A lone tyrosine sits on a loop at the edge of this site, beside a helical surface rich in glutamates. The target is a putative thiamin/hydroxymethyl pyrimidine-binding YkoF domain protein from Clostridiaceae, and the binder is a nanobody.

Target sequence: MHPVPKAPLTSCEITYFPIDAKNYLEDIDKVLEIIKSYPVTVEIGILSTTIQGSSKEIFGLLQEIYHTMDEENCNFTISVMLSNICGCDP

Starting nanobody: DVQLVESGGGVVQPGGSLRLSCVASGYTDDIYRMGWYRQAPGKEREKVAHIRSRGLIDYADSAKGRFTISRDESKNTVYLQMNSLRPEDTAAYYCRAAKYWEDEPYWGQGTLVTVSS

Numbering runs sequentially along each chain, not by an antibody scheme. All structures here are computed, and each gain or loss in binding reflects how a prediction model rates the interface, with nothing measured.

That tyrosine is the target's Y38. At the start, the nanobody's CDR2 lies against it and S37, CDR1 reaches the target's E64, H67 and E71, and CDR3 meets Y38, F59, G60, Q63 and E71. Each step changes the best design so far, which I call the reference.

## Step 1: position 32

Y32->D in CDR1 sharply reduces predicted binding. The tyrosine packs on the target's E64 and hydrogen bonds to H67, while the aspartate variant cannot be placed with confidence. Putting a short, negative side chain beside a glutamate probably costs packing and adds repulsion.

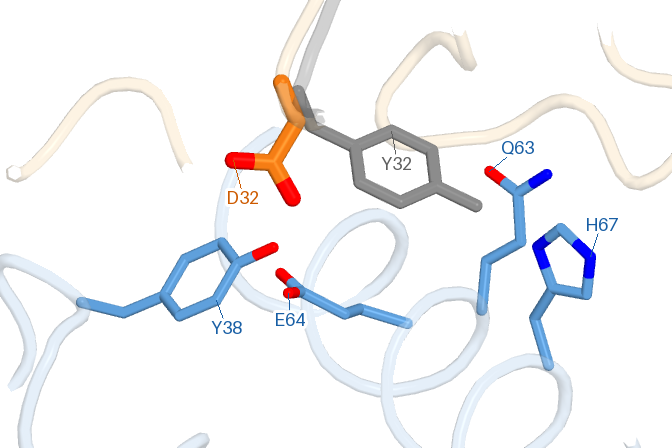
Y32->D overlaid on the earlier pose, with the old side chain gray, the new one orange, and target Y38, Q63, E64 and H67 blue. Each close-up shows one of several predicted models, with close polar atoms joined by dashes; the text goes by what most predictions agree on, which may be fewer bonds.

## Step 2: position 52

With R52->L in CDR2, the nanobody is expected to be a weaker binder. The arginine hydrogen bonds to the target's S37 and forms a salt bridge with E64. Leucine can do neither, which may be why no reliable pose emerges.

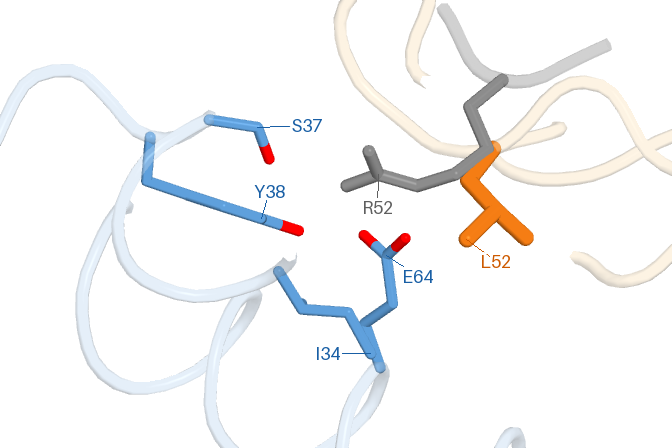
R52->L beside target I34, S37, Y38 and E64.

## Step 3: positions 33 and 102

R33->K + E102->L reduces predicted binding. In the reference, CDR1's R33 pairs with the target's E71, and the backbone of CDR3's E102 hydrogen bonds to Q63. Lysine keeps the charge and leucine keeps the backbone, so those contacts don't readily explain the loss. The new pose is uncertain, and either change could be responsible.

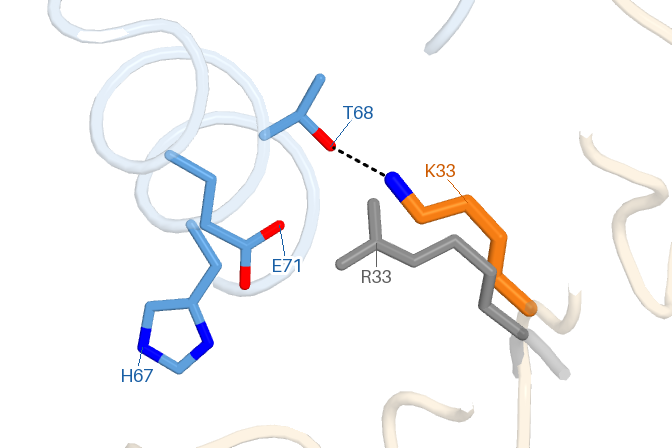
R33->K near target H67, T68 and E71.

## Step 4: position 98

A98->R in CDR3 improves predicted binding and becomes the reference. The alanine has no steady contact, whereas arginine packs on the target's H67 and E71, hydrogen bonds to H67 and forms a salt bridge with E71. Its length and charge seem well matched to this acidic patch. The nanobody's Y100 and W101 also gain packing on Q63, while E102 loses its backbone bond there.

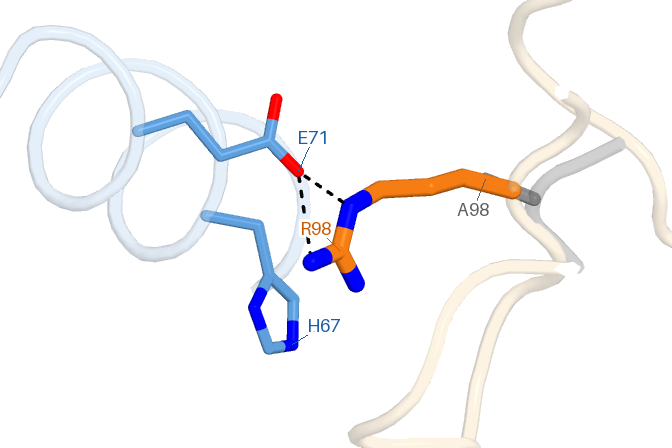
A98->R with target H67 and E71.

## Step 5: position 32

Predicted binding is greatly reduced by Y32->L. In this reference the tyrosine's role is packing on the target's E64, and leucine yields no dependable pose. Being hydrophobic is apparently not enough here.

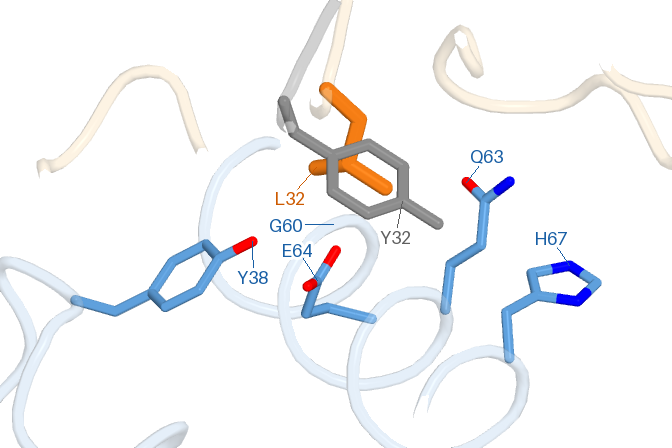
Y32->L among target Y38, G60, Q63, E64 and H67.

## Step 6: position 32

Y32->M leaves predicted binding essentially unchanged, so the reference keeps tyrosine. Methionine preserves the packing on the target's E64 and adds Q63. A flexible, uncharged chain can presumably lie along this helix in a way that branched leucine cannot.

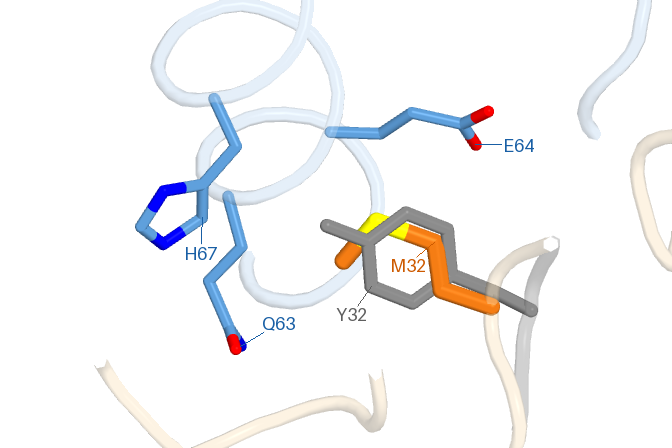
Y32->M against target Q63, E64 and H67.

## Step 7: position 98

R98->G is expected to give a much weaker binder. It removes the side chain that engages the target's H67 and E71, and the pose becomes uncertain. Glycine may also loosen CDR3.

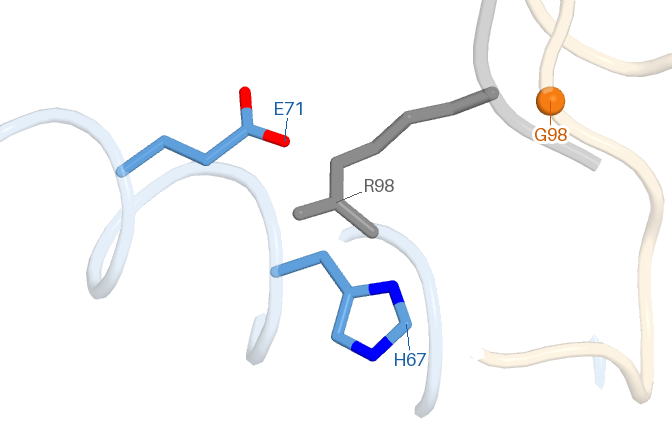
R98->G next to target H67 and E71.

## Step 8: position 32

With Y32->R, predicted binding is heavily reduced. Arginine could in principle pair with the target's E64, on which the tyrosine packs, but no convincing pose results. This position seems to prefer neutral packing even to a complementary charge.

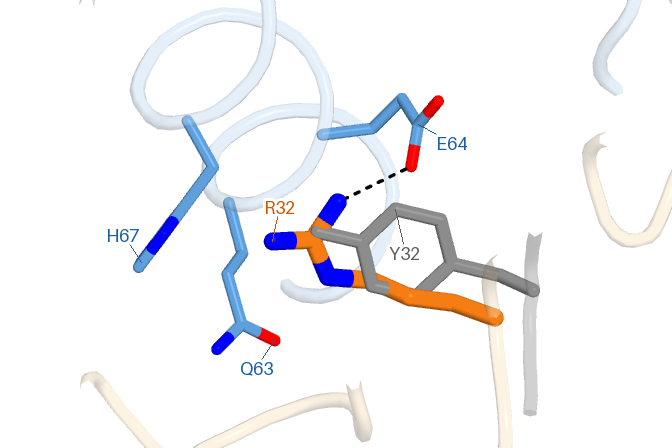
Y32->R near target Q63, E64 and H67.

## Step 9: position 54

R54->N in CDR2 strongly reduces predicted binding. The arginine packs on the target's S37 and Y38 and forms a salt bridge with E57. Asparagine is shorter and neutral, and the variant has no trustworthy pose, plausibly because CDR2 now lacks a positive charge reaching E57.

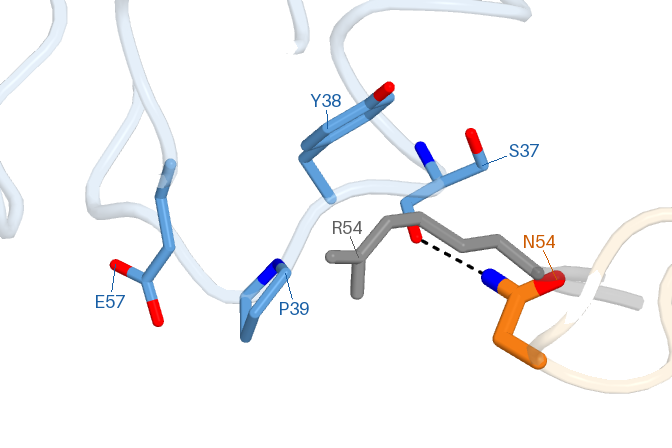
R54->N beside target S37, Y38, P39 and E57.

## Step 10: positions 32 and 103

The pair Y32->H + D103->K makes a far weaker predicted binder. In the reference, Y32 packs on the target's E64, and CDR3's D103 only grazes H67. The variant's placement is unreliable, and the loss can't be assigned to one change.

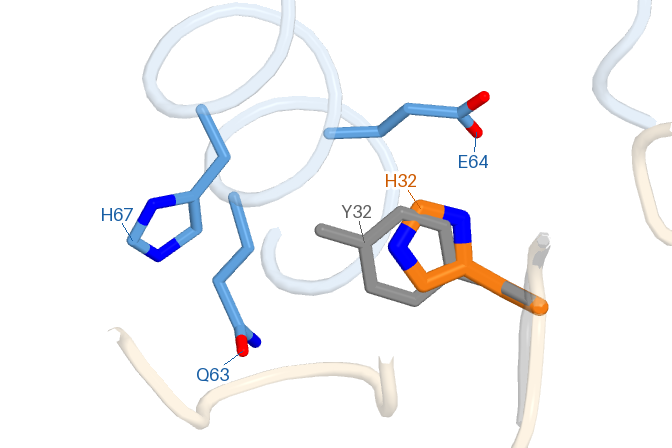
Y32->H superimposed on the earlier pose, with target Q63, E64 and H67.

## Step 11: position 52

R52->N greatly improves predicted binding and is carried forward. Asparagine keeps the hydrogen bond to the target's S37 and the packing on E64, and trades the E64 salt bridge for a hydrogen bond. Nearby, the nanobody's L56 gains packing on I34 and its D58 pairs with the target's K30, although framework K47 also comes close to that like charge.

My reading is that a compact polar group lets CDR2 settle in better. Leucine is similar in size but lacks the hydrogen bonding.

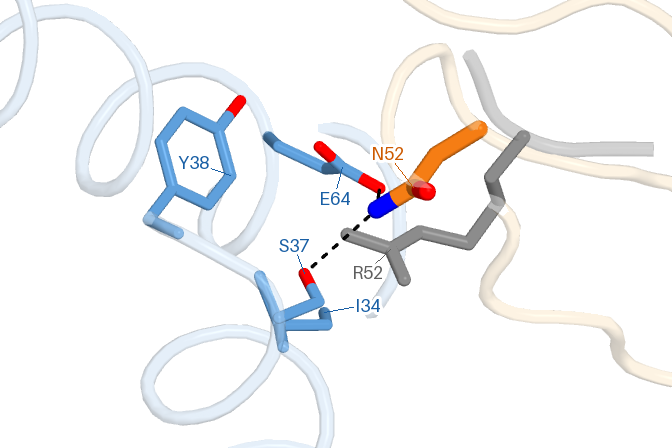
R52->N with target I34, S37, Y38 and E64.

## Step 12: position 57

Predicted binding is about the same after I57->K in CDR2, and the change is not kept. Neither side chain contacts the target consistently. Extra positive charge seems to offer little without a partner in reach.

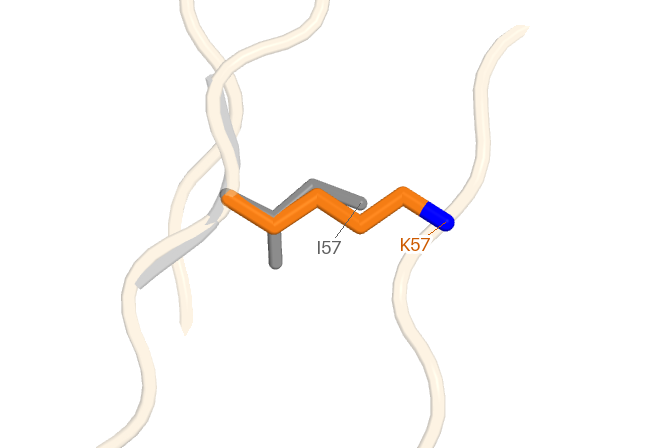
I57->K, with no target residue near enough to draw.

## Step 13: positions 33 and 98

R33->Y + R98->A reduces predicted binding by a wide margin. The nanobody's R33 bonds to the target's T68 and pairs with E71, while Y33 offers just a hydrogen bond to E71. A98 gives up the arginine's hold on H67 and E71, and Y100 and W101 stop packing on Q63.

New hydrogen bonds from the nanobody's Y32, Y37 and K99 backbone don't make up for this. The lost charge around E71 is a likely cause, though the two changes can't be separated.

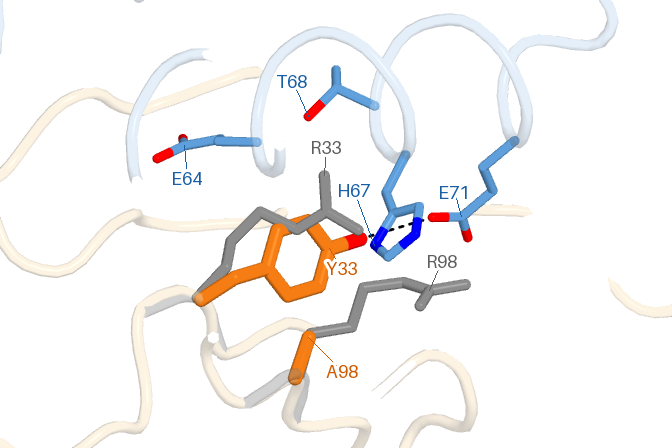
R33->Y + R98->A facing target E64, H67, T68 and E71.

## Step 14: positions 96 and 100

A much weaker binder is expected from R96->Y + Y100->Q, both in CDR3. At 96, a salt bridge to the target's E71 becomes a hydrogen bond with packing. Y100 hydrogen bonds to the target's Y38 and packs on G60 and Q63, whereas glutamine only brushes the target's K56, G60 and Q63. The nanobody's W101 also loses its Q63 packing, with small gains at Y32, R33 and Y37. Either change, or both, may account for the drop.

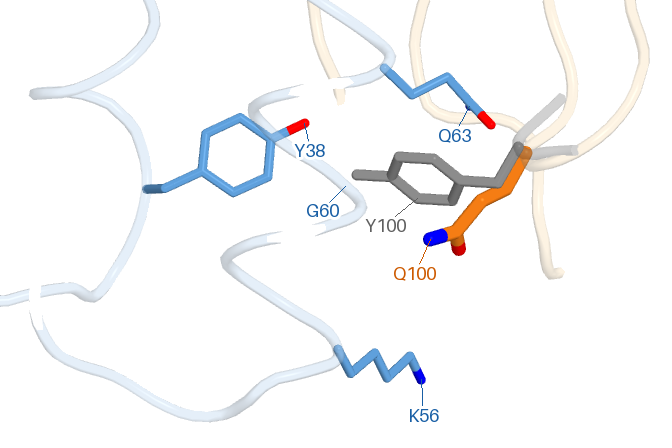
Y100->Q near target Y38, K56, G60 and Q63.

## Step 15: positions 53 and 54

S53->K + R54->N in CDR2 improves predicted binding, making this the new reference. S53 has no steady contact, but K53 packs on the target's Y38 and forms a salt bridge with E57, jobs previously done by R54. N54 gives up P39, still packs on S37 and adds a hydrogen bond to its backbone.

Compare step 9, where R54->N comes alone. The lysine probably compensates by taking over E57, although this background also carries N52.

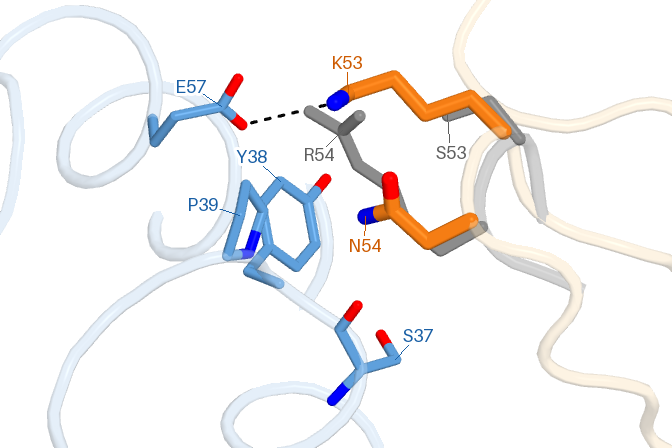
S53->K + R54->N with target S37, Y38, P39 and E57.

## Step 16: position 100

Y100->G leaves predicted binding much reduced. The hydrogen bond to the target's Y38 and the packing on G60 disappear, leaving a faint touch on Q63. The nanobody's R98 loses its bond to H67, though Y32 gains packing on Q63. The target's G60 has no side chain, so the ring likely fills a hollow that glycine leaves empty.

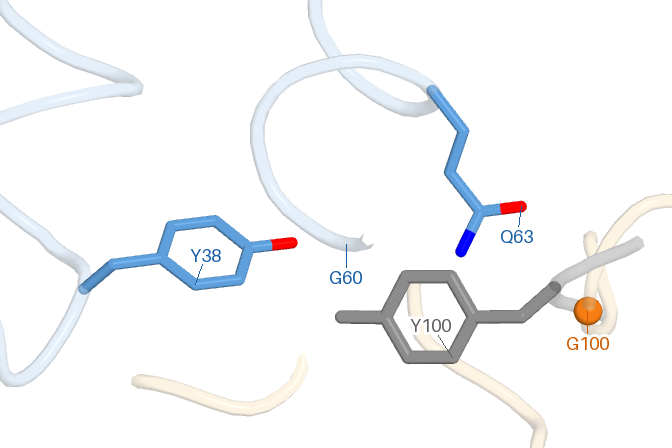
Y100->G beside target Y38, G60 and Q63.

## Step 17: position 100

Y100->H is expected to be a weaker binder. Histidine still packs on the target's G60 and Q63, but hydrogen bonds to Q63 instead of Y38. The milder loss compared with glycine suggests that a ring does part of the job, and that tyrosine's reach to Y38 matters too.

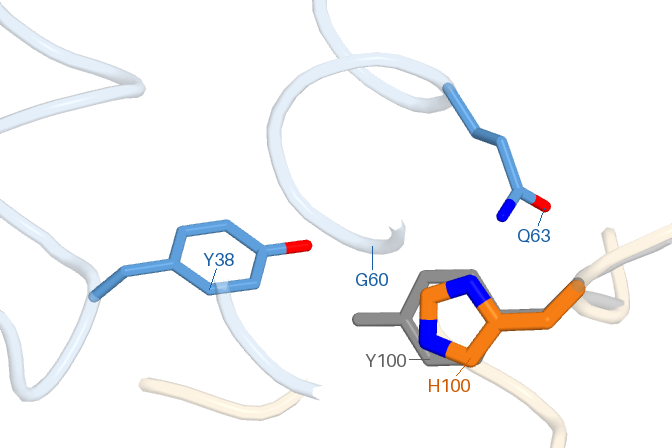
Y100->H against target Y38, G60 and Q63.

## Step 18: positions 32 and 100

For Y32->D + Y100->F, predicted binding is sharply reduced. D32 loses the packing on the target's E64 and hardly meets Q63. F100 packs on F59 and G60 but has no hydroxyl for Y38, and neither it nor W101 retains Q63 packing. Since Y32->D is costly alone in step 1, this says little about phenylalanine itself.

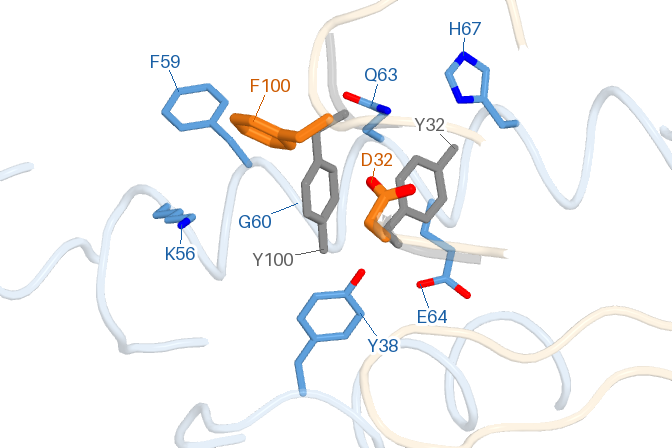
Y32->D + Y100->F among target Y38, K56, F59, G60, Q63, E64 and H67.

## Step 19: positions 54 and 100

N54->G + Y100->E is expected to bind far more weakly. Glycine loses the bond to the backbone of the target's S37 and nearly all contact there. E100 keeps packing on G60 but lets go of Y38 and Q63. Both it and the nanobody's D30 form salt bridges with the target's K56, which apparently don't offset the combined losses.

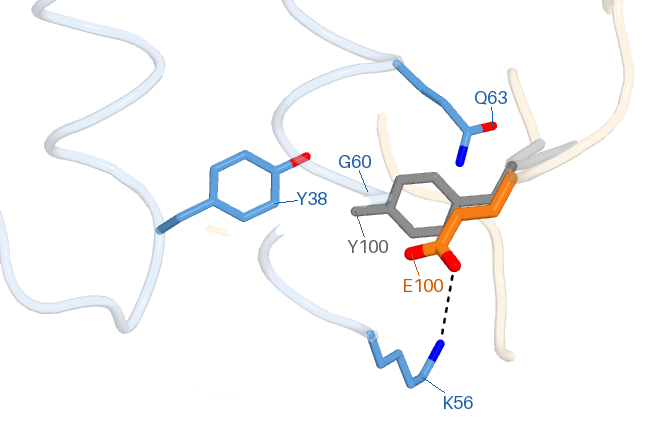
Y100->E near target Y38, K56, G60 and Q63.

## What this target wants

The best design is the reference from step 15, carrying R52->N + S53->K + R54->N + A98->R. It has a confidently modelled interface and is expected to be a much stronger binder than the start.

Final nanobody: DVQLVESGGGVVQPGGSLRLSCVASGYTDDIYRMGWYRQAPGKEREKVAHINKNGLIDYADSAKGRFTISRDESKNTVYLQMNSLRPEDTAAYYCRARKYWEDEPYWGQGTLVTVSS

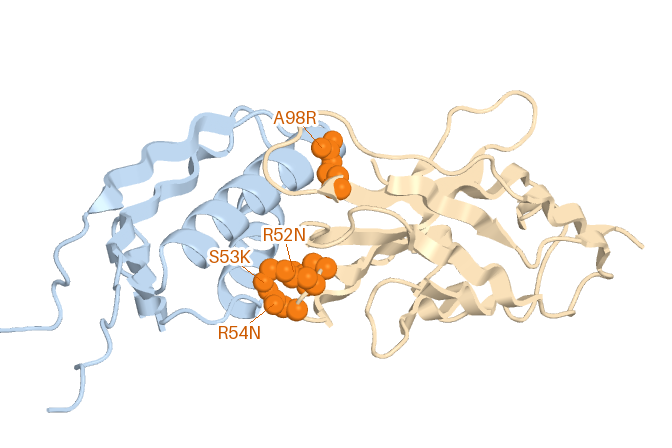
The final complex, with the target pale blue, the nanobody pale orange, and side chains that differ from the start as orange spheres.

The predictions favor positive charge where it reaches a particular glutamate. The nanobody's R33, R96 and R98 converge on the target's E71, with R98 also engaging H67 and being the only one tested alone. CDR2 appears to need a long cation for the target's E57, supplied here by K53.

Around the target's S37 and E64, they favor compact hydrogen bonders: asparagine at 52, and at 54 when K53 accompanies it. For packing, they prefer tyrosine at 100, lying on the target's G60 and Q63 and bonding to Y38, and tyrosine or methionine at 32 against E64. The nanobody's W101 and L56 add packing on F59 and I34 respectively, but neither is varied.

The modelled outcomes argue against aspartate, arginine or leucine at 32, leucine at 52, glycine at 98, and glycine or histidine at 100. They also discourage removing the charges that face the target's E57 and E71 unless another residue takes over.